Designing a nanobody against YbaB

A tryptophan sits on a strand of the nucleoid-associated protein YbaB from Mycobacteriaceae, in a site where strands and helices mix hydrophobic and charged side chains. What should a nanobody offer such a surface? Every structure and binding outcome here is a computational estimate, and none has been measured.

The target sequence: MSEASQTEDAATVFASLDDHGKRAFCEQELDDIYDGLDKLIQAISGIKVLAEDPDGVIQLTVGCDGRLIKLWIDPGATNRFTHLVLEQKFNQTMRDALDEVARARSEMNASAVNYLPPN

The starting nanobody: EVQLVESGGGLVQPGGSLRLSCAASGFTLHGLYVIGWVRRAPGKGEELVAYITLDDGSTWYADSVKGRFTISADISKNTAYLQMNSLRVEDTAVYYCARVEFFYGDLPEFKYWGQGTLVTVSS

Modelled complex:
Amino acid sequence: MSEASQTEDAATVFASLDDHGKRAFCEQELDDIYDGLDKLIQAISGIKVLAEDPDGVIQLTVGCDGRLIKLWIDPGATNRFTHLVLEQKFNQTMRDALDEVARARSEMNASAVNYLPPN
Amino acid sequence: EVQLVESGGGLVQPGGSLRLSCAASGFTLHGLYVIGWVRRAPGKGEELVAYITLDDGSTWYADSVKGRFTISADISKNTAYLQMNSLRVEDTAVYYCARVEFFYGDLPEFKYWGQGTLVTVSS
């Protein structure tokens, strides 16, 4: 399927077509829209956010769906903090990362026109 | 308050060497962070030059610099380095140190940028 619609005004091209050509043009427009949406879905599903607690002892990566992908804990963290404090740091860092994923997804959705073919 | 401060730029003859430094503050160069160098030549867009993944030390280099540039990090000094050897006129650019905050698929996206350091290669 061609992305060639960017080289001509779609309304001008459509007006010049017979009935068979008009059906084929509409089918291509739908295919272009589906291709653009698929690219947007792939872009959003590839989002990963890295977050760290204020003391720099817990780092984690969270994906677009909120799953924990990777966790790093400073090897010296248990000498500095109790398990209760480390749990609190992890939970807050996770909440911060999830908030950032939500913002990144929202920004990507607001930019969705960049993944759709131009008129 | 993440900050990155570049230094070490200057004027050098073709074939020469420079070592750029990127001093980090507000975070420690360890764990899952990715630090990279991006350059902008006059009249051209940005080019990702190299990056280092701090948890396993793996590196990546653009083809234009592979074999000539080496990225490294020294955790004890909280500083990343770009050793640039066999410099060419086309390496002339402002070099920026950057930290990954966000991945888009497998590609790092850098948000925190230093002010840049100018490297000029001319005879």

Numbering runs sequentially along each chain, without an antibody scheme. Each substitution is made in the parent sequence, meaning the best binder so far.

1. The binder's His30, in CDR1, rests against target Trp72. What's the verdict on His30Gly? Neutral: predicted binding is essentially unchanged, and the parent sequence stays. Glycine only grazes target Gln59, while binder Arg99 gains a salt bridge to target Glu52. The histidine contact may be worth little, or the new bridge may offset its loss.

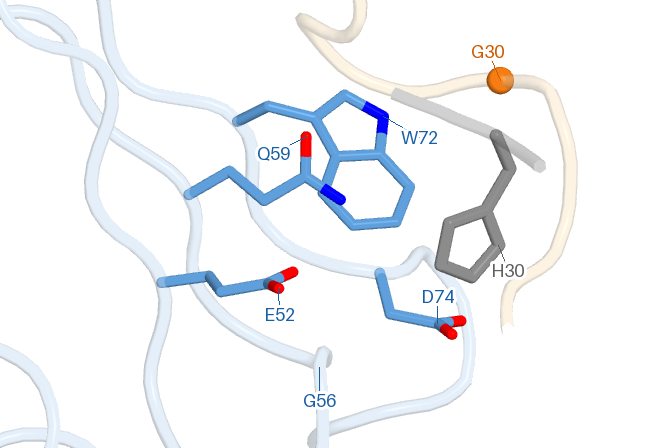
His30Gly, with the old side chain gray, the new residue orange, and target residues including Glu52, Gln59 and Trp72 blue. Dashes in these pictures mark polar contacts in a single prediction; the description keeps to bonds found in a majority of the models.

2. In CDR3, Tyr104 leans on Met108 of a target helix. Does Tyr104Phe hurt or help? Neither, by prediction, so tyrosine stays. Phenylalanine keeps that contact and adds target Ala43, suggesting that the hydroxyl is dispensable here.

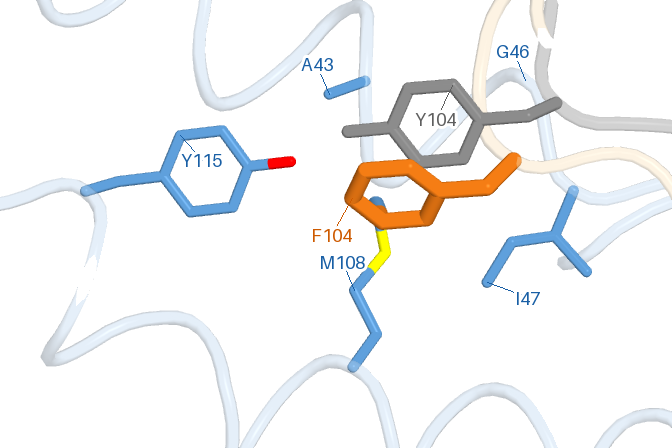
Tyr104Phe beside target Ala43, Ile47 and Met108.

3. Now Tyr104Ile replaces the same ring against target Met108 with a branched aliphatic side chain. Is this design a stronger binder? No, it is expected to bind about as well, and is set aside. Isoleucine still reaches Met108, so this contact apparently needs no aromatic ring.

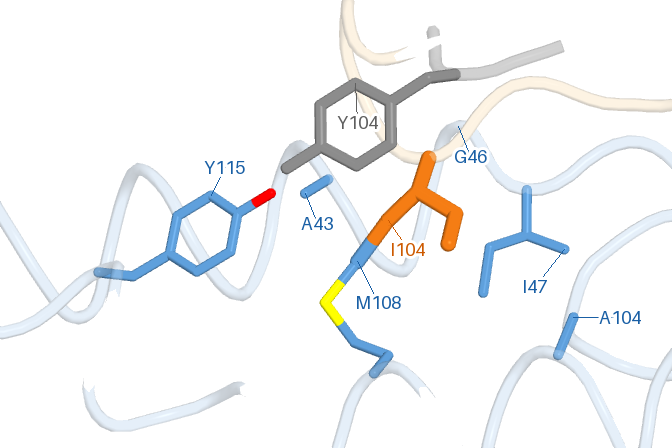
Tyr104Ile with target Ile47, Ala104 and Met108.

4. Phe102, also in CDR3, touches target Val49. Which binds more tightly, the Phe102Arg design or the parent sequence? Phe102Arg does in the model, and it becomes the parent. Arginine retains Val49, reaches target Ala104 and forms salt bridges with target Glu100 and Glu107; binder Tyr104 also picks up target Ile47. Arginine's long stem probably preserves the packing while its positive tip complements the acidic helix.

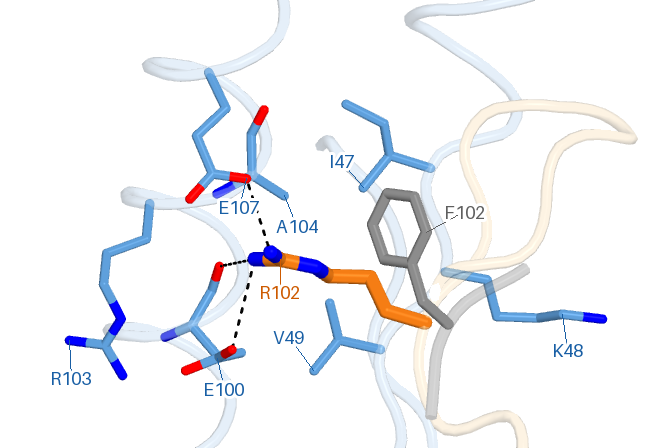
Phe102Arg among target Val49, Glu100, Ala104 and Glu107.

5. Tyr33 in CDR1 lies against target Leu50, Glu52 and Gln59, and hydrogen-bonds to Glu52. How does Tyr33Phe fare? Unfavourably, with weaker predicted binding, so it is dropped. The ring keeps its neighbours, but the hydrogen bond disappears with the hydroxyl, which is the likely cost.

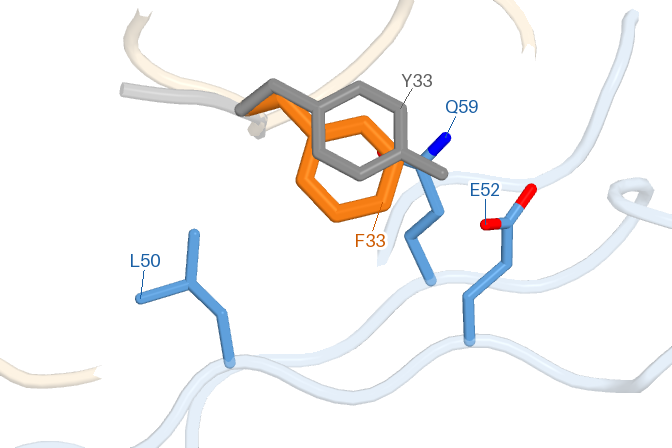
Tyr33Phe facing target Leu50, Glu52 and Gln59.

6. With Arg102 in place, the binder's Tyr104 contacts target Ile47 and Met108. Does Tyr104Phe help or hurt in this setting? Neither: computed binding is about the same, and the parent sequence stands. Phenylalanine meets target Ala104 and Met108, and binder Arg99 pairs with target Glu52. Position 104 again seems tolerant of different hydrophobic side chains.

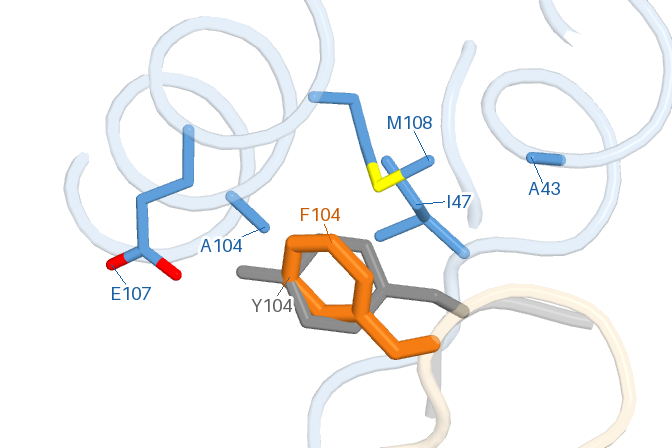
Tyr104Phe near target Ile47, Ala104, Glu107 and Met108.

7. Leu32 in CDR1 nestles among target Leu50, Gln59, Leu60, Lys70 and Trp72, with a backbone hydrogen bond to Gln59. Is Leu32Tyr a stronger binder? No, it is predicted to be far weaker, and leucine stays. No reliable bound arrangement emerges, so there are no new contacts to read. Perhaps tyrosine is too bulky for a space that fits leucine.

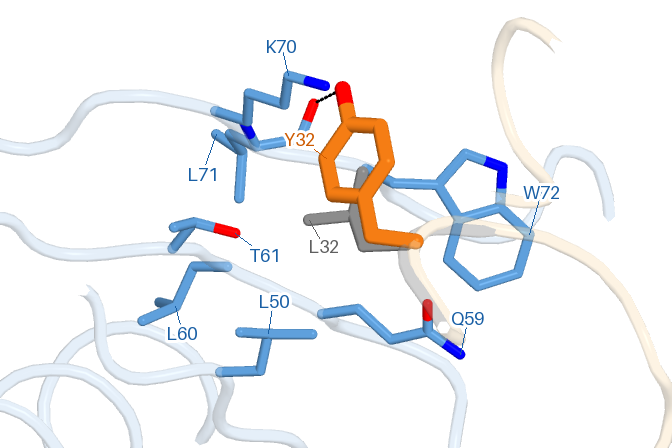
Leu32Tyr with target Gln59, Leu60, Lys70 and Trp72.

8. Asp55 in CDR2 forms a salt bridge with target Lys70. Set Asp55Leu beside the parent sequence: which holds the target more tightly? The parent, by a wide predicted margin, and it is retained. The new design cannot be placed on the target with confidence. Leucine has no charge to offer the lysine, which plausibly removes an important anchor.

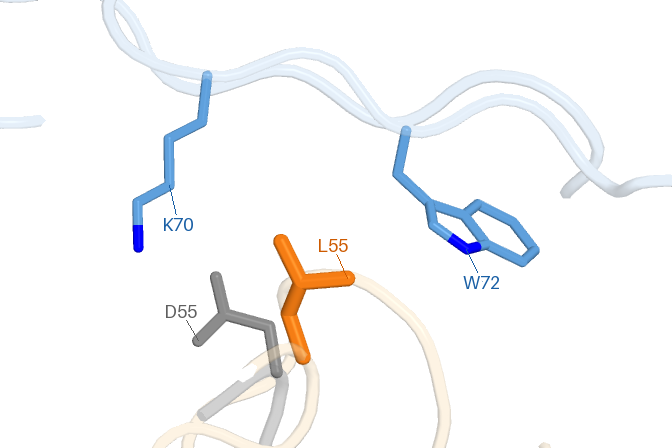
Asp55Leu beside target Lys70 and Trp72.

9. The binder's Arg102 touches target Val49 and Ala104 and pairs with target Glu100 and Glu107. What's the verdict on Arg102Tyr? Very unfavourable: modelled binding is far weaker, so arginine remains. Tyrosine keeps Val49 and hydrogen-bonds to target Arg103, but that apparently cannot replace the salt bridges.

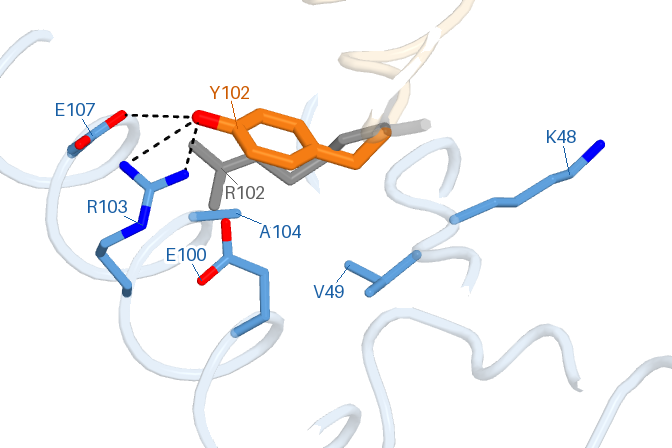
Arg102Tyr among target Val49, Glu100, Arg103 and Glu107.

10. Return to the binder's Tyr33, which contacts target Leu50 and Gln59 and hydrogen-bonds to target Glu52. Does Tyr33His hurt or help? It helps predicted binding and joins the parent sequence. Histidine keeps the Glu52 bond and the Gln59 contact but leaves Leu50, as does binder Leu32. The binder's Val34 and Phe103 now cover Leu50, and its Arg99 forms a salt bridge with Glu52. The smaller ring may let its neighbours settle while preserving the bond that phenylalanine cannot make.

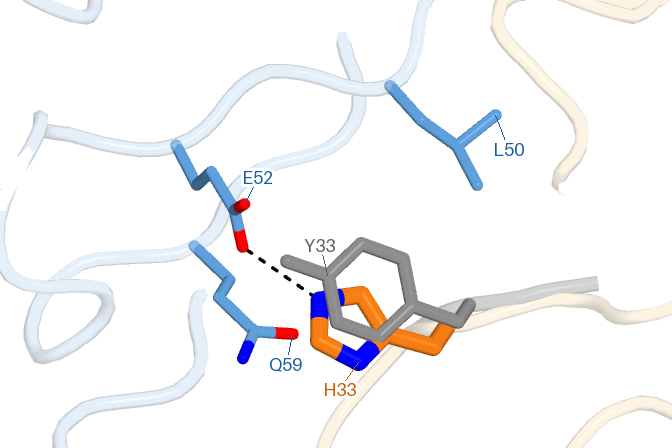
Tyr33His facing target Leu50, Glu52 and Gln59.

11. Val34 in CDR1 now sits against target Leu50. Is the Val34Thr design a stronger binder? No, it is computed to be much weaker, and is discarded. Threonine hardly reaches Leu50, and a new salt bridge from binder Asp56 to target Lys70 does not compensate. Since valine and threonine are similar in shape, the likely trouble is a polar hydroxyl where the leucine favours a methyl group.

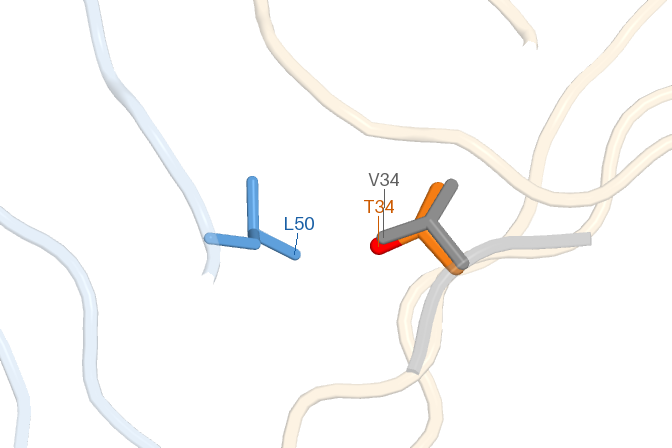
Val34Thr next to target Leu50.

12. Arg102Ala trims the side chain that spans target Val49, Glu100, Ala104 and Glu107. Which binds more tightly, this design or the parent sequence? The parent does, by prediction, and it stays. Alanine retains only Val49. Binder Tyr104 also loses a hydrogen bond to target Glu107, although binder Glu109 no longer sits near that like charge. As with tyrosine at position 102, the missing salt bridges probably explain the decline.

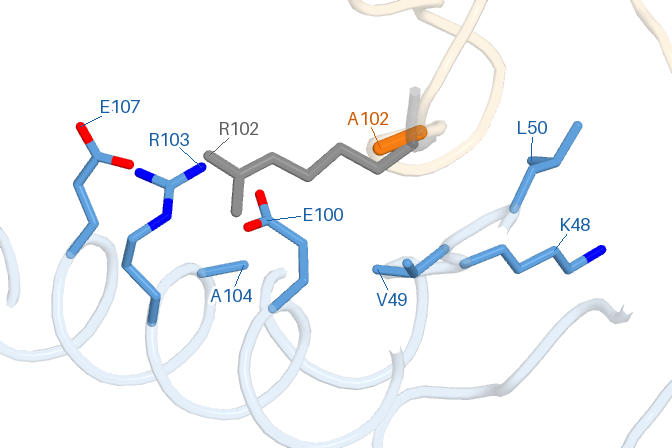
Arg102Ala with target Val49, Glu100, Ala104 and Glu107.

13. The binder's Leu32 still lies among target Gln59, Leu60, Lys70 and Trp72, its backbone bonded to Gln59. What should we make of Leu32Thr? It is unfavourable, with far weaker expected binding, and is not kept. Threonine hydrogen-bonds to Gln59 and touches Lys70, but loses Leu60 and Trp72. It seems too short and polar to fill this space.

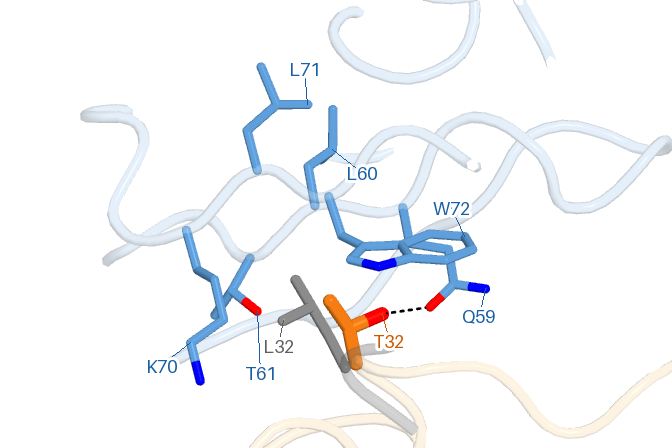
Leu32Thr among target Gln59, Leu60, Lys70 and Trp72.

14. Phe103 in CDR3 rests on target Lys48 and Leu50, and its backbone hydrogen-bonds to that of Lys48. Does Phe103Ser help or hurt? It hurts predicted binding badly, so phenylalanine stays. The backbone bond survives, but the ring's packing is gone. Binder Val34 also loses Leu50, though binder Leu32 regains it, and binder Tyr104 loses its hydrogen bond to target Glu107. Backbone pairing appears insufficient without hydrophobic cover over the strand.

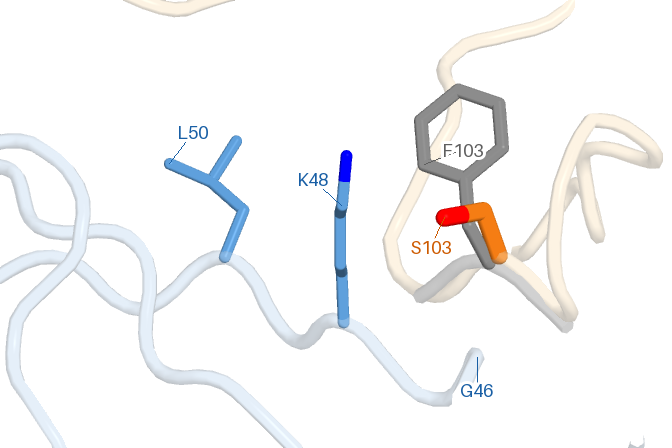
Phe103Ser beside target Gly46, Lys48 and Leu50.

15. The binder's His30 still touches target Trp72, in a parent sequence that now carries His33 and Arg102. Is His30Gly a stronger binder here? Yes, it is predicted to be stronger, and it is carried forward. Glycine again just brushes target Gln59, so the contacts do not explain the gain. Its backbone freedom might suit the altered CDR1, which would fit its neutral showing in the starting nanobody.

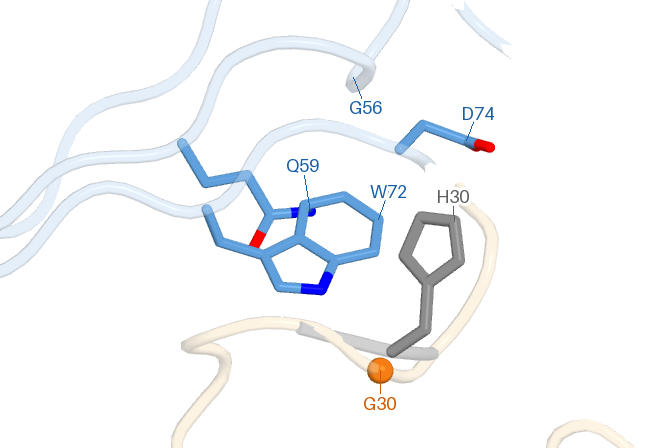
His30Gly near target Gly56, Gln59, Trp72 and Asp74.

16. Leu32Pro changes the residue that fits against target Gln59, Leu60, Lys70 and Trp72 and bonds to Gln59 through its backbone. Which binds more tightly, this design or the parent sequence? The parent, by a large computed margin, so leucine is kept. The model finds no dependable placement for the proline design. Proline lacks an amide hydrogen, restricts the backbone and has less reach than leucine, so it may disturb bonding and packing alike.

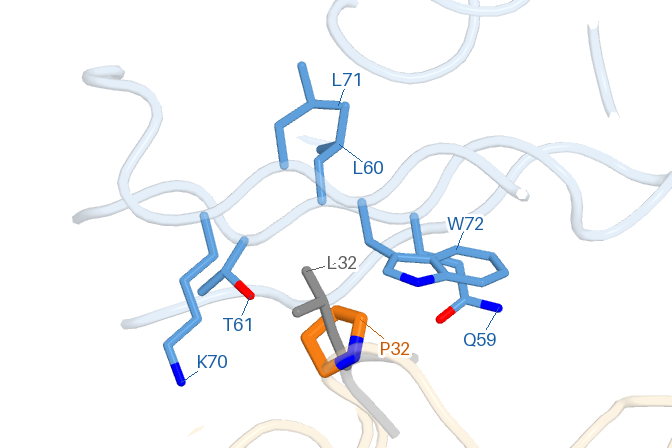
Leu32Pro with target Gln59, Leu60, Lys70 and Trp72.

The best design overall combines His30Gly, Tyr33His and Phe102Arg. It is predicted to bind far better than the start, with a confidently modelled interface.

Its sequence: EVQLVESGGGLVQPGGSLRLSCAASGFTLGGLHVIGWVRRAPGKGEELVAYITLDDGSTWYADSVKGRFTISADISKNTAYLQMNSLRVEDTAVYYCARVERFYGDLPEFKYWGQGTLVTVSS

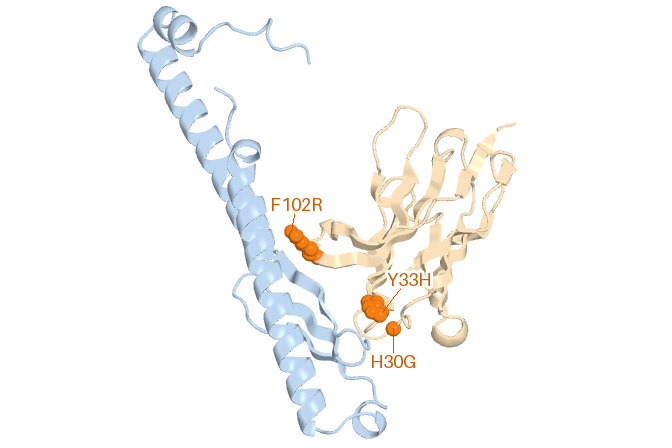
The whole final complex, with the target pale blue, the binder pale orange and the substitutions His30Gly, Tyr33His and Phe102Arg as orange spheres.

So what does YbaB want from a binder? Along its strands, the predictions favour well-fitted hydrophobic side chains: binder Leu32 against target Leu60 and Trp72, and binder Val34 and Phe103 over target Leu50. In the model, the backbones of binder Glu101, Phe103 and Gly105 also pair with those of target Leu50, Lys48 and Gly46, respectively.

Around that core, they favour complementary polar groups: binder Arg102 for target Glu100 and Glu107, binder Asp55 for target Lys70, and a hydrogen-bonding side chain at binder position 33, preferably histidine, joining Arg99 at target Glu52. Binder position 104 accepts tyrosine, phenylalanine or isoleucine, while glycine at 30 is favoured only in the later parent sequence.

The predictions argue against a bulky, short polar or backbone-restricting replacement for the binder's Leu32, against small polar residues at 34 and 103, and against giving up the hydrogen bond at 33 or the charge at 55 or 102.